The target was a bacterial acetyltransferase family protein with the sequence: MNLKIEIVNTQKAIDTCIDIRRQVFIVEQNVSPEEEADDLESIATHFLAYVDEIPAGTARLVKINNNLAQIGMVAVLKDHRNKNIGKLLMKEVISHAEKTGIKYLILGSQSYVVGFYEKFGFKAYGKEFADAGIPHYMMRLELCEAGMSKQKLFISVL

The starting binder was a 126-residue nanobody with the sequence: QVQLQESGGGLVQAGGSLRLSCAASGSNFIVLIMGWYRQAPGKEREFVAGIRLRGKTNYADSVKGRFTISRDNAKNTVYLQMNSLKPEDTAVYYCAVEAYVVPPPGGSGPKILDYWGQGTQVTVSS

A model of the two together, with the target as the first chain:
Amino acid sequence: MNLKIEIVNTQKAIDTCIDIRRQVFIVEQNVSPEEEADDLESIATHFLAYVDEIPAGTARLVKINNNLAQIGMVAVLKDHRNKNIGKLLMKEVISHAEKTGIKYLILGSQSYVVGFYEKFGFKAYGKEFADAGIPHYMMRLELCEAGMSKQKLFISVL
Amino acid sequence: QVQLQESGGGLVQAGGSLRLSCAASGSNFIVLIMGWYRQAPGKEREFVAGIRLRGKTNYADSVKGRFTISRDNAKNTVYLQMNSLKPEDTAVYYCAVEAYVVPPPGGSGPKILDYWGQGTQVTVSS
């Protein structure tokens, strides 16, 4: 089994990412993502996961400002679950954010999935809220920057 | 939250020009679409011009060739250059913004929201 994650830049590949999201969120979960907008997708970094050259999962990274980016739209097709694809997607997104100088990553997690993101160092913050009738928490990860105190940077960004 | 600050309205003779500006400010947001609507006395509010994040523009037929919309993404500012003004251009002009907003800690998750300016009067005398 050959697993590959890549950042994709062609509209055809981005459309594949969007199709995976629709299969997972709309068809399987009956949830329409409210944050899917053409302009947002055009500035996002799209990650596409393959199993033996077949598209299997996706994630999206949106840079909010120079220090903050939001991970979203993490989806793995049902037939490809339990193959660590979600873990590999998260590792690649975090690695990319570090390489491009992002200081903080945030995401919204369904409450029962919080444990998955905690394995990467994300911490839930704020109150539980409903999104499309499903309980969620916002989660945050501070990325290290050489020579700077995380506490000072955290205060200035948030 | 996103706040909008409009400027540039006023009184001008027919055939003249005005330039409207609208700056969006706040924390943790991305402006996706910026644009202008107008409302003349006794009429419904109507679309004038819009510009997307990557620069694609759209204009109402009544202003094509006379009005030019532009944006400065570094300043989150949209401009409307209005040339060859006619008395029928007299209206209150409203800035409108569609933004992706990340609320502060303890709020809801990120949302796409619409914001409106307070409006600026443009009066074109004959």
């Amino acid at each position: 089994m050959n697993l590959k994650i890549e950042i994709v830049n062609t509209q055809k590949a981005i459309d594949t990412c969007i199709d995976i999201r629709r299969q997972v969120f709309i068809v399987e979960q009956n949830v329409s993502p409210e944050e899917e907008a053409d302009d947002l997708e055009s500035i996002a970094t799209h990650f596409l996961a393959y199993v033996d050259e077949i598209p299997a999962g996706t994630a999206r990274l949106v840079k909010i400002n120079n220090n903050l980016a939001q991970i979203g739209m993490v989806a793995v097709l049902k037939d490809h679950r339990n193959k660590n694809i979600g873990k590999l997607l998260m590792k690649e997104v975090i690695s990319h954010a570090e390489k491009t100088g992002i200081k903080y990553l945030i995401l919204g997690s369904q409450s029962y999935v919080v444990g998955f993101y905690e394995k990467f160092g994300f911490k839930a913050y704020g109150k539980e809220f409903a999104d499309a009738g499903i309980p969620h928490y916002m989660m945050r990860l501070e990325l290290c920057e050489a020579g700077m105190s995380k506490q000072k940077l955290f205060i200035s960004v948030l | 939250q996103v706040q909008l600050q409009e400027s540039g309205g006023g009184l001008v003779q027919a055939g003249g020009s005005l330039r409207l500006s609208c700056a969006a400010s706040g924390s943790n947001f991305i402006v996706l679409i910026m644009g202008w609507y107008r409302q003349a006395p006794g009429k419904e509010r109507e679309f004038v011009a819009g510009i997307r994040l990557r620069g694609k523009t759209n204009y109402a037929d009544s202003v094509k060739g006379r009005f030019t919309i532009s944006r400065d993404n570094a300043k989150n500012t949209v401009y409307l250059q209005m040339n060859s003004l006619k008395p029928e251009d007299t209206a209150v002009y409203y800035c409108a913004v569609e933004a992706y907003v990340v609320p502060p800690p303890g709020g809801s998750g990120p949302k796409i929201l619409d914001y409106w300016g307070q409006g600026t009067q443009v009066t074109v005398s004959s």

The site spanned a helical stretch of the target bearing Asp39, Leu40 and Ile43, strands bearing Ile64, Gln70 and Ile106, and neighboring loops. The binder's CDR1 and CDR2 met the helical stretch and the region around Ile64, while its long CDR3 ran across the strands toward target Tyr125. Residues are numbered sequentially along each chain, not by an antibody scheme. All structures and effects on binding were computed rather than measured. Each mutant was made from, and compared with, the best design to that point, called the working design.

In the computational screen, Leu32 to Phe in CDR1 was predicted to weaken binding. Leucine had packed on target Leu40, and phenylalanine reached Asp39 as well. Binder Arg54 gained packing on target Ser42, but binder Arg52, Tyr100 and Pro110 lost theirs on target Asp39, Glu35 and Gln70, respectively. The larger ring may have shifted the surrounding loops.

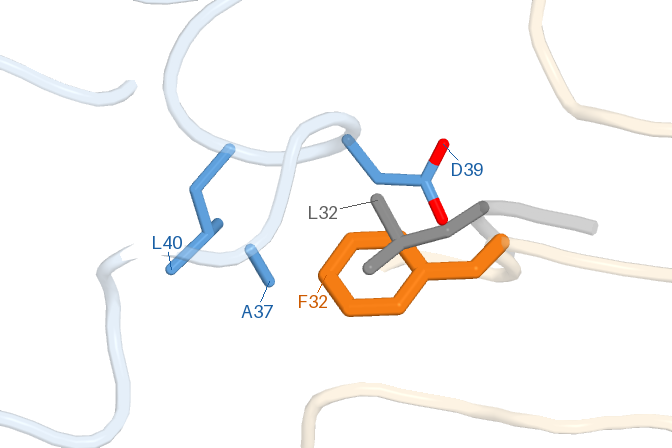
Leu32 to Phe, with the old side chain in gray, the new one in orange, and target Ala37, Asp39 and Leu40 in blue. The close-ups each come from a single predicted structure, whose polar contacts are dashed; the description keeps to bonds found in a majority of the models.

Gly109 to Leu with Pro110 to Glu, both in CDR3, yielded a looser predicted binder. Glycine had only grazed target Phe129 and Met138, whereas leucine packed on Phe129, Asp131 and His136. Glutamate kept proline's packing on target Gln70 and added a hydrogen bond to it, but binder Lys111 lost its salt bridge to target Glu34. Removing proline's backbone restraint may have outweighed the new contacts, although the mutations were not separated.

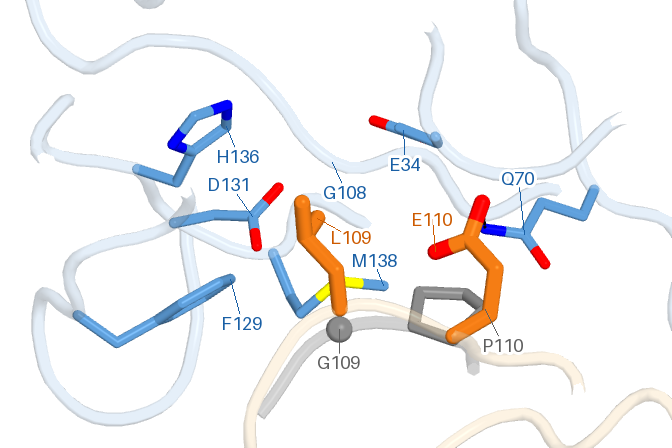
Gly109 to Leu and Pro110 to Glu, with target Gln70, Phe129, Asp131 and His136.

Ile30 to Tyr in CDR1, combined with Arg54 to Leu in CDR2, greatly weakened predicted binding. Isoleucine had lain against target Ile43 and Ile64, and arginine had hydrogen-bonded to the backbone of target Ser42. The mutant could not be placed reliably on the target. Either crowding by tyrosine or leucine's inability to form that bond could have contributed.

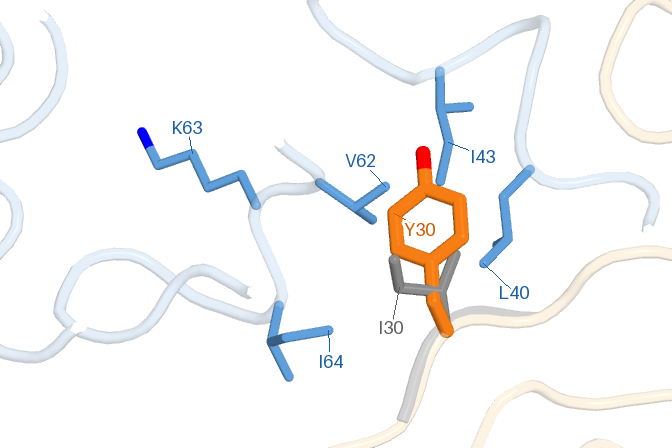
Ile30 to Tyr, with target Leu40, Ile43 and Ile64.

Glu98 to Lys in CDR3 was predicted to weaken binding. Glutamate had made no consistent contact, while lysine packed on target Glu36 and formed a salt bridge with it. Binder Arg54 gained packing on target Ser42, but the Lys111 salt bridge was lost, as was the packing of binder Arg52 on target Asp39 and of binder Tyr100 on target Glu35. A complementary charge apparently did not repay these losses.

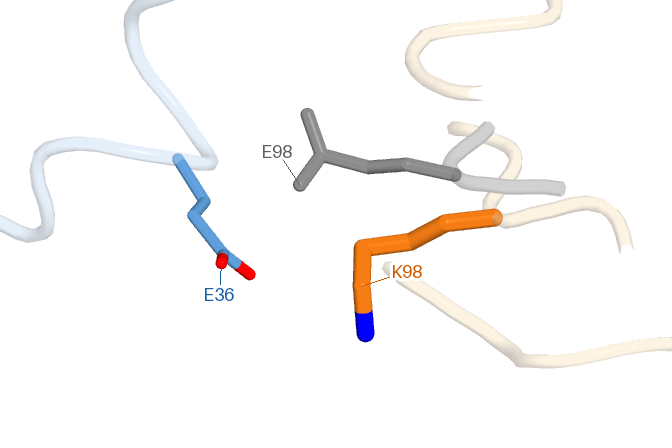
Glu98 to Lys, with target Glu36.

Tyr100 to Leu, also in CDR3, gave a binder expected to hold the target less tightly. Tyrosine had packed on target Glu35, Leu40 and Ile64 and hydrogen-bonded to Gln70. Leucine retained only the Leu40 contact, and the binder's Lys111 salt bridge again disappeared. The position seemed to need both the reach of the ring and its polar tip.

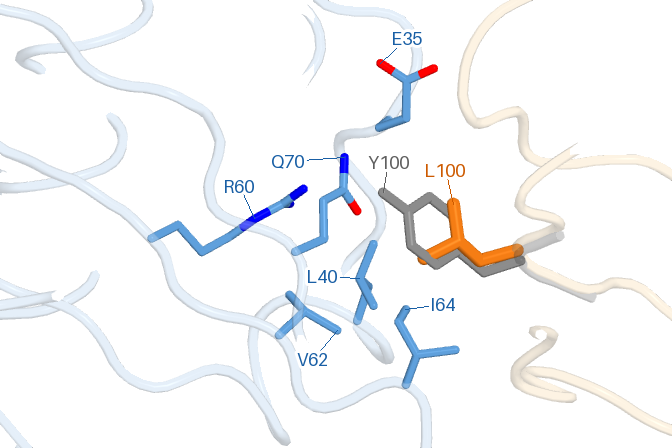
Tyr100 to Leu, with target Glu35, Leu40, Ile64 and Gln70.

Tyr100 to Ala together with Pro105 to Gln sharply reduced modelled binding. No dependable arrangement of the complex emerged. Alanine removed the ring and hydroxyl that had linked the target's helix and strands, and glutamine replaced a CDR3 proline that had rested on target Tyr125. The leucine mutant made the loss of Tyr100 a plausible cause, but a contribution from Gln105 could not be excluded.

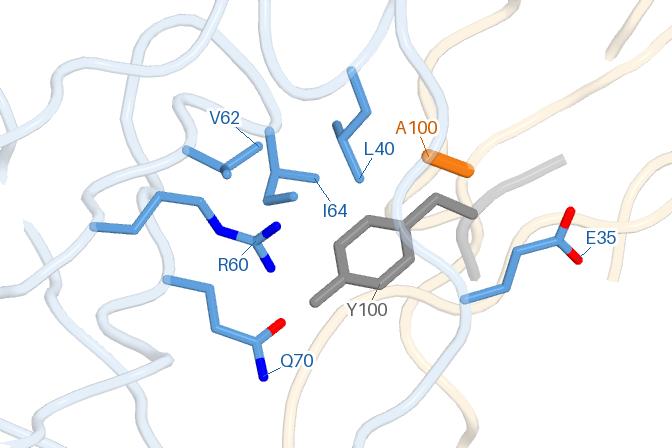
Tyr100 to Ala, with target Glu35, Leu40, Ile64 and Gln70.

Leu32 to Tyr was predicted to weaken binding severely. Where leucine had sat against target Leu40, tyrosine left the complex without a well-defined pose. As with phenylalanine, the ring was probably too bulky, and the added hydroxyl may have been hard to accommodate.

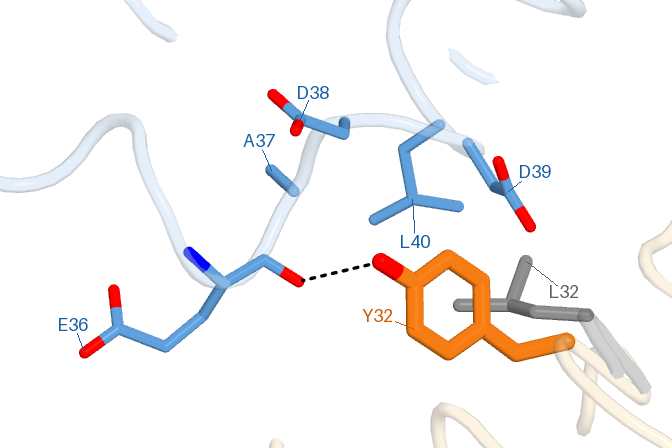
Leu32 to Tyr, with target Glu36 through Leu40.

Leu32 to Pro yielded a looser binder in the predictions. Proline still packed on target Leu40, but binder Arg52 and Tyr100 lost packing on target Asp39 and Glu35, and the Lys111 salt bridge broke. With the aromatic mutants, this suggested that leucine's particular shape helped seat the neighboring loops. None of the mutations so far was retained.

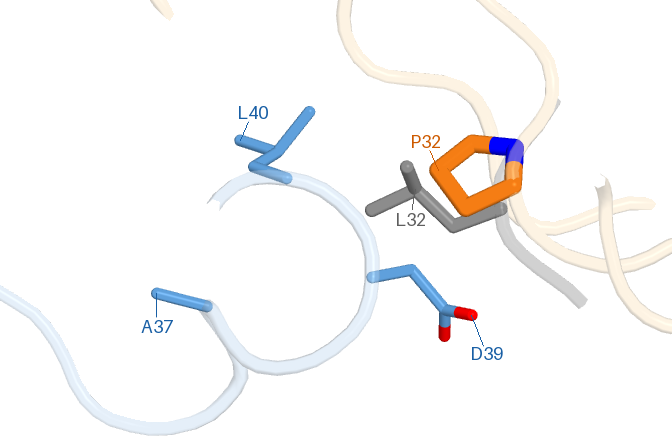
Leu32 to Pro, with target Ala37, Asp39 and Leu40.

Ser108 to Tyr with Ile112 to Arg, both in CDR3, left predicted binding about the same. Tyrosine, like serine, only brushed target Phe129. Isoleucine had lain at the edge of target Glu34, Glu35 and Ala37, and arginine formed a hydrogen bond to the Glu35 backbone. That gain may have been offset by the loss of binder Tyr100's packing on Glu35 and of the Lys111 salt bridge. The working design was unchanged.

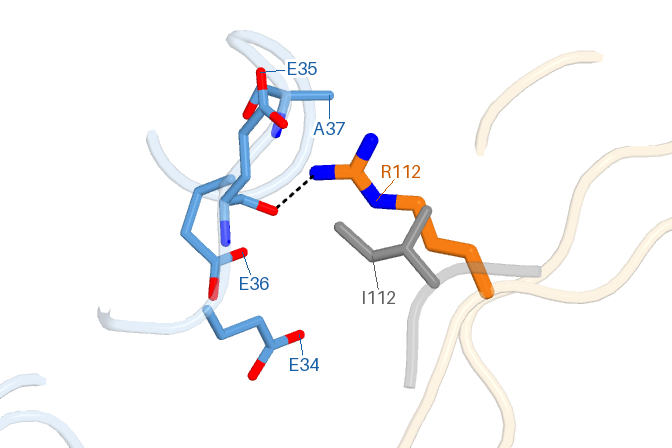
Ile112 to Arg, with target Glu34 through Ala37.

Asn28 to Asp in CDR1, paired with Arg54 to Ser, was predicted to weaken binding. Aspartate preserved asparagine's hydrogen bond to target Asn65 and its packing on Leu68, but the short serine lost the bond to the target's Ser42 backbone. Binder Arg52, Tyr100 and Pro110 also each lost a packing contact. The contacts pointed to position 54, though the added negative charge at 28 may also have mattered.

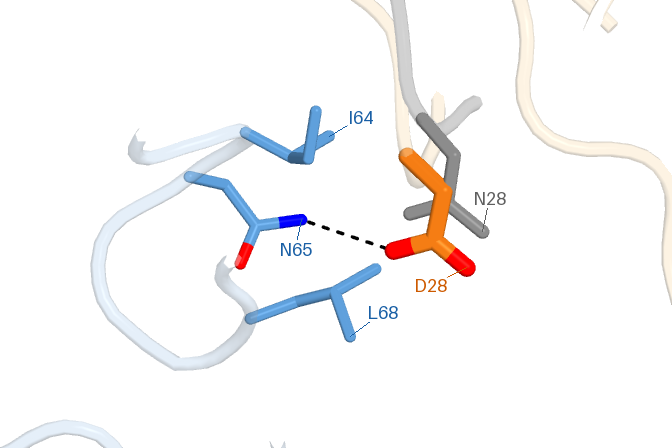
Asn28 to Asp, with target Ile64, Asn65 and Leu68.

Pro105 to Asn produced a tighter predicted binder and became the working design. Proline had packed on target Tyr125, whereas asparagine made only glancing contact with Tyr125 and Gly126. Binder Arg54 gained packing on target Ser42, and Lys111 lost its salt bridge to target Glu34. These contacts did not explain the gain, but they indicated that this salt bridge was dispensable.

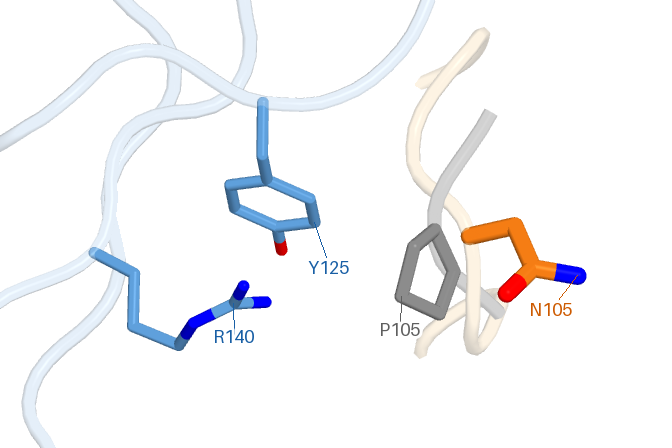
Pro105 to Asn, with target Tyr125 and Arg140.

Asn28 to Leu with Leu53 to Ile in CDR2 strengthened modelled binding, and both were carried forward. Leu28 gave up the hydrogen bond to target Asn65 but packed on Ile64 as well as Leu68, while Ile53 kept leucine's contacts with target Asp39 and Ile43. Binder Leu32 gained packing on Asp39, although binder Glu98 came close to that like charge and binder Val102 lost contact with target Ile106. Better coverage of the nonpolar patch was a possible explanation, but neither mutation was tested alone.

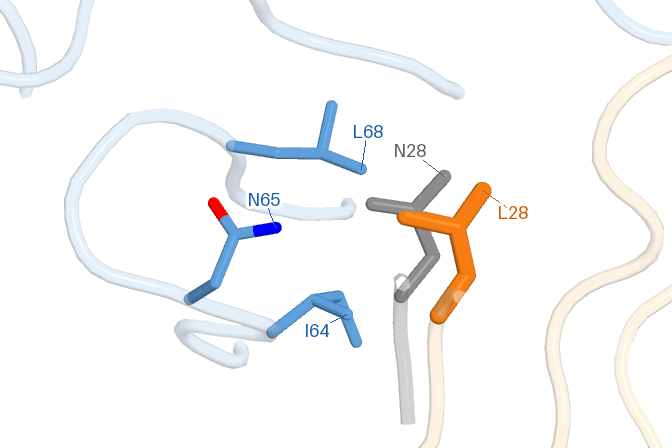
Asn28 to Leu, with target Ile64, Asn65 and Leu68.

Ile30 to Lys was predicted to weaken binding greatly. The mutant had no reliable placement on the target. Isoleucine had packed on target Ile43 and Ile64, where a charged amine would probably be poorly solvated. This single mutation, consistent with the earlier tyrosine mutant, suggested a need for a compact hydrophobic side chain.

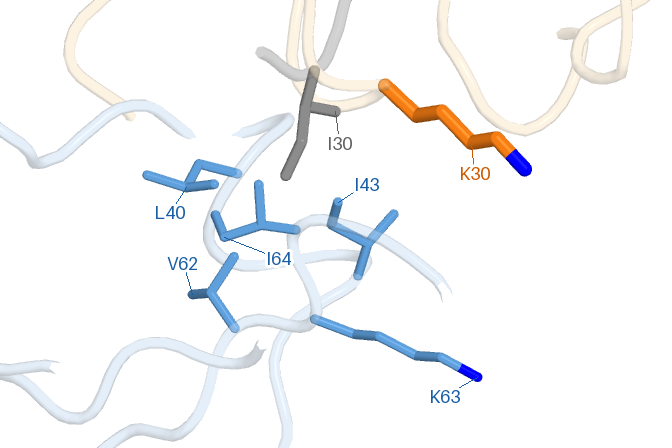
Ile30 to Lys, laid onto the earlier design's pose, with target Leu40, Ile43 and Ile64.

Arg52 to Tyr in CDR2, together with Asn105 to Lys, yielded a far looser predicted binder. Arginine had packed on target Asp39 and formed a salt bridge with it, whereas tyrosine found no stable partner. Lysine, like asparagine, only skirted target Tyr125 and Gly126, and binder Tyr100 lost packing on target Glu35. The broken charge pair was the likelier cause, though it was not isolated.

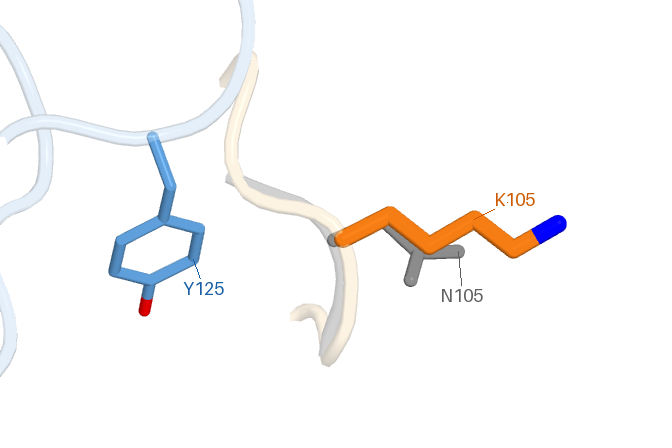
Asn105 to Lys, with target Tyr125.

Gly107 to Asn with Gly109 to Leu strengthened predicted binding, and the pair entered the working design. Both CDR3 glycines had scarcely met the target. Asn107 hydrogen-bonded to the backbone of target Lys127, and Leu109 packed on target Phe129 and Asp131. Binder Val102 regained target Ile106, and binder Ile112 formed a backbone hydrogen bond to target Glu35. The side chains may have anchored a loosely held stretch of loop. The earlier setback with Leu109 could therefore have reflected the accompanying Glu110 or the different background.

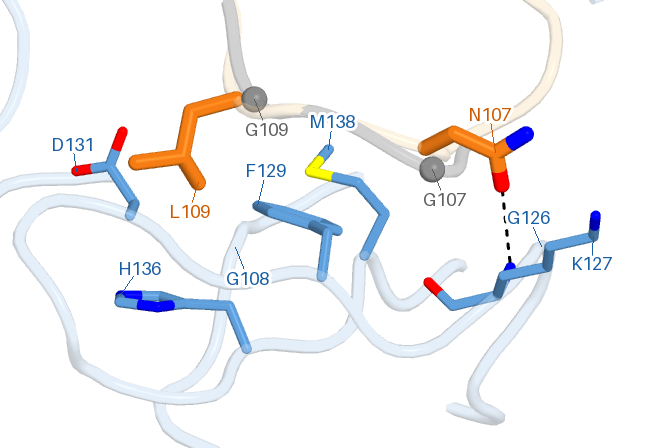
Gly107 to Asn and Gly109 to Leu, with target Lys127, Phe129 and Asp131.

Asn107 to Asp was predicted to leave binding essentially unchanged and was not adopted. Aspartate, whose charged side chain cannot donate a hydrogen bond, lost the bond to the target's Lys127 backbone and only grazed Phe129. That bond thus appeared to contribute little, which indirectly favored Leu109 as the source of the preceding gain.

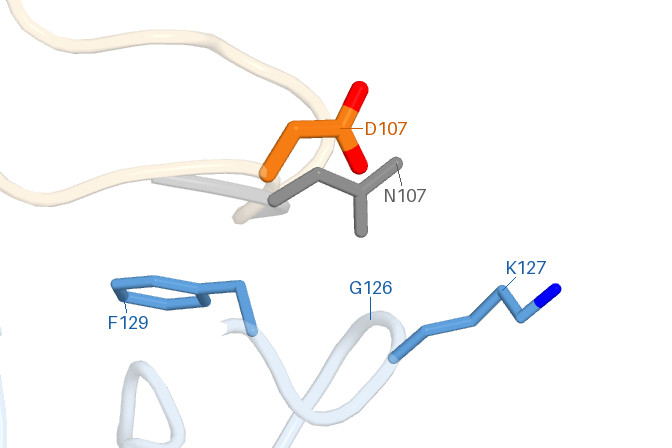
Asn107 to Asp, with target Gly126, Lys127 and Phe129.

The best design overall carried Asn28 to Leu, Leu53 to Ile, Pro105 to Asn, Gly107 to Asn and Gly109 to Leu. It was predicted to bind far better than the starting nanobody, with a confidently modelled interface in which binder Lys111 now paired with target Asp131. Its sequence was: QVQLQESGGGLVQAGGSLRLSCAASGSLFIVLIMGWYRQAPGKEREFVAGIRIRGKTNYADSVKGRFTISRDNAKNTVYLQMNSLKPEDTAVYYCAVEAYVVPPNGNSLPKILDYWGQGTQVTVSS

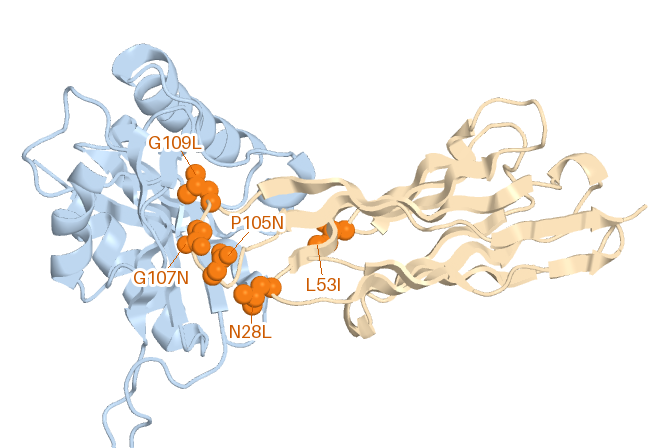
The final complex, with the target in pale blue, the binder in pale orange and the side chains that differ from the start as orange spheres.

Overall, the predictions favored aliphatic side chains on the target's nonpolar patch, with binder Ile30 against Ile43 and Ile64, Leu32 against Leu40, and Ile53 against Ile43. They favored tyrosine at binder position 100, spanning target Glu35, Leu40, Val62 and Ile64 while hydrogen-bonding to Gln70. With less certainty, since the evidence came from paired mutations, they favored arginines at 52 and 54 facing target Asp39 and the Ser42 backbone, leucine at 28, and leucine at 109 against target Phe129 with Pro110 retained. Asparagine was preferred to proline at 105, and position 107 accepted asparagine or aspartate. The changes to avoid were aromatics or proline at 32, charge and probably bulk at 30, smaller side chains at 100, and lysine at 98, where a new salt bridge came at the expense of established contacts.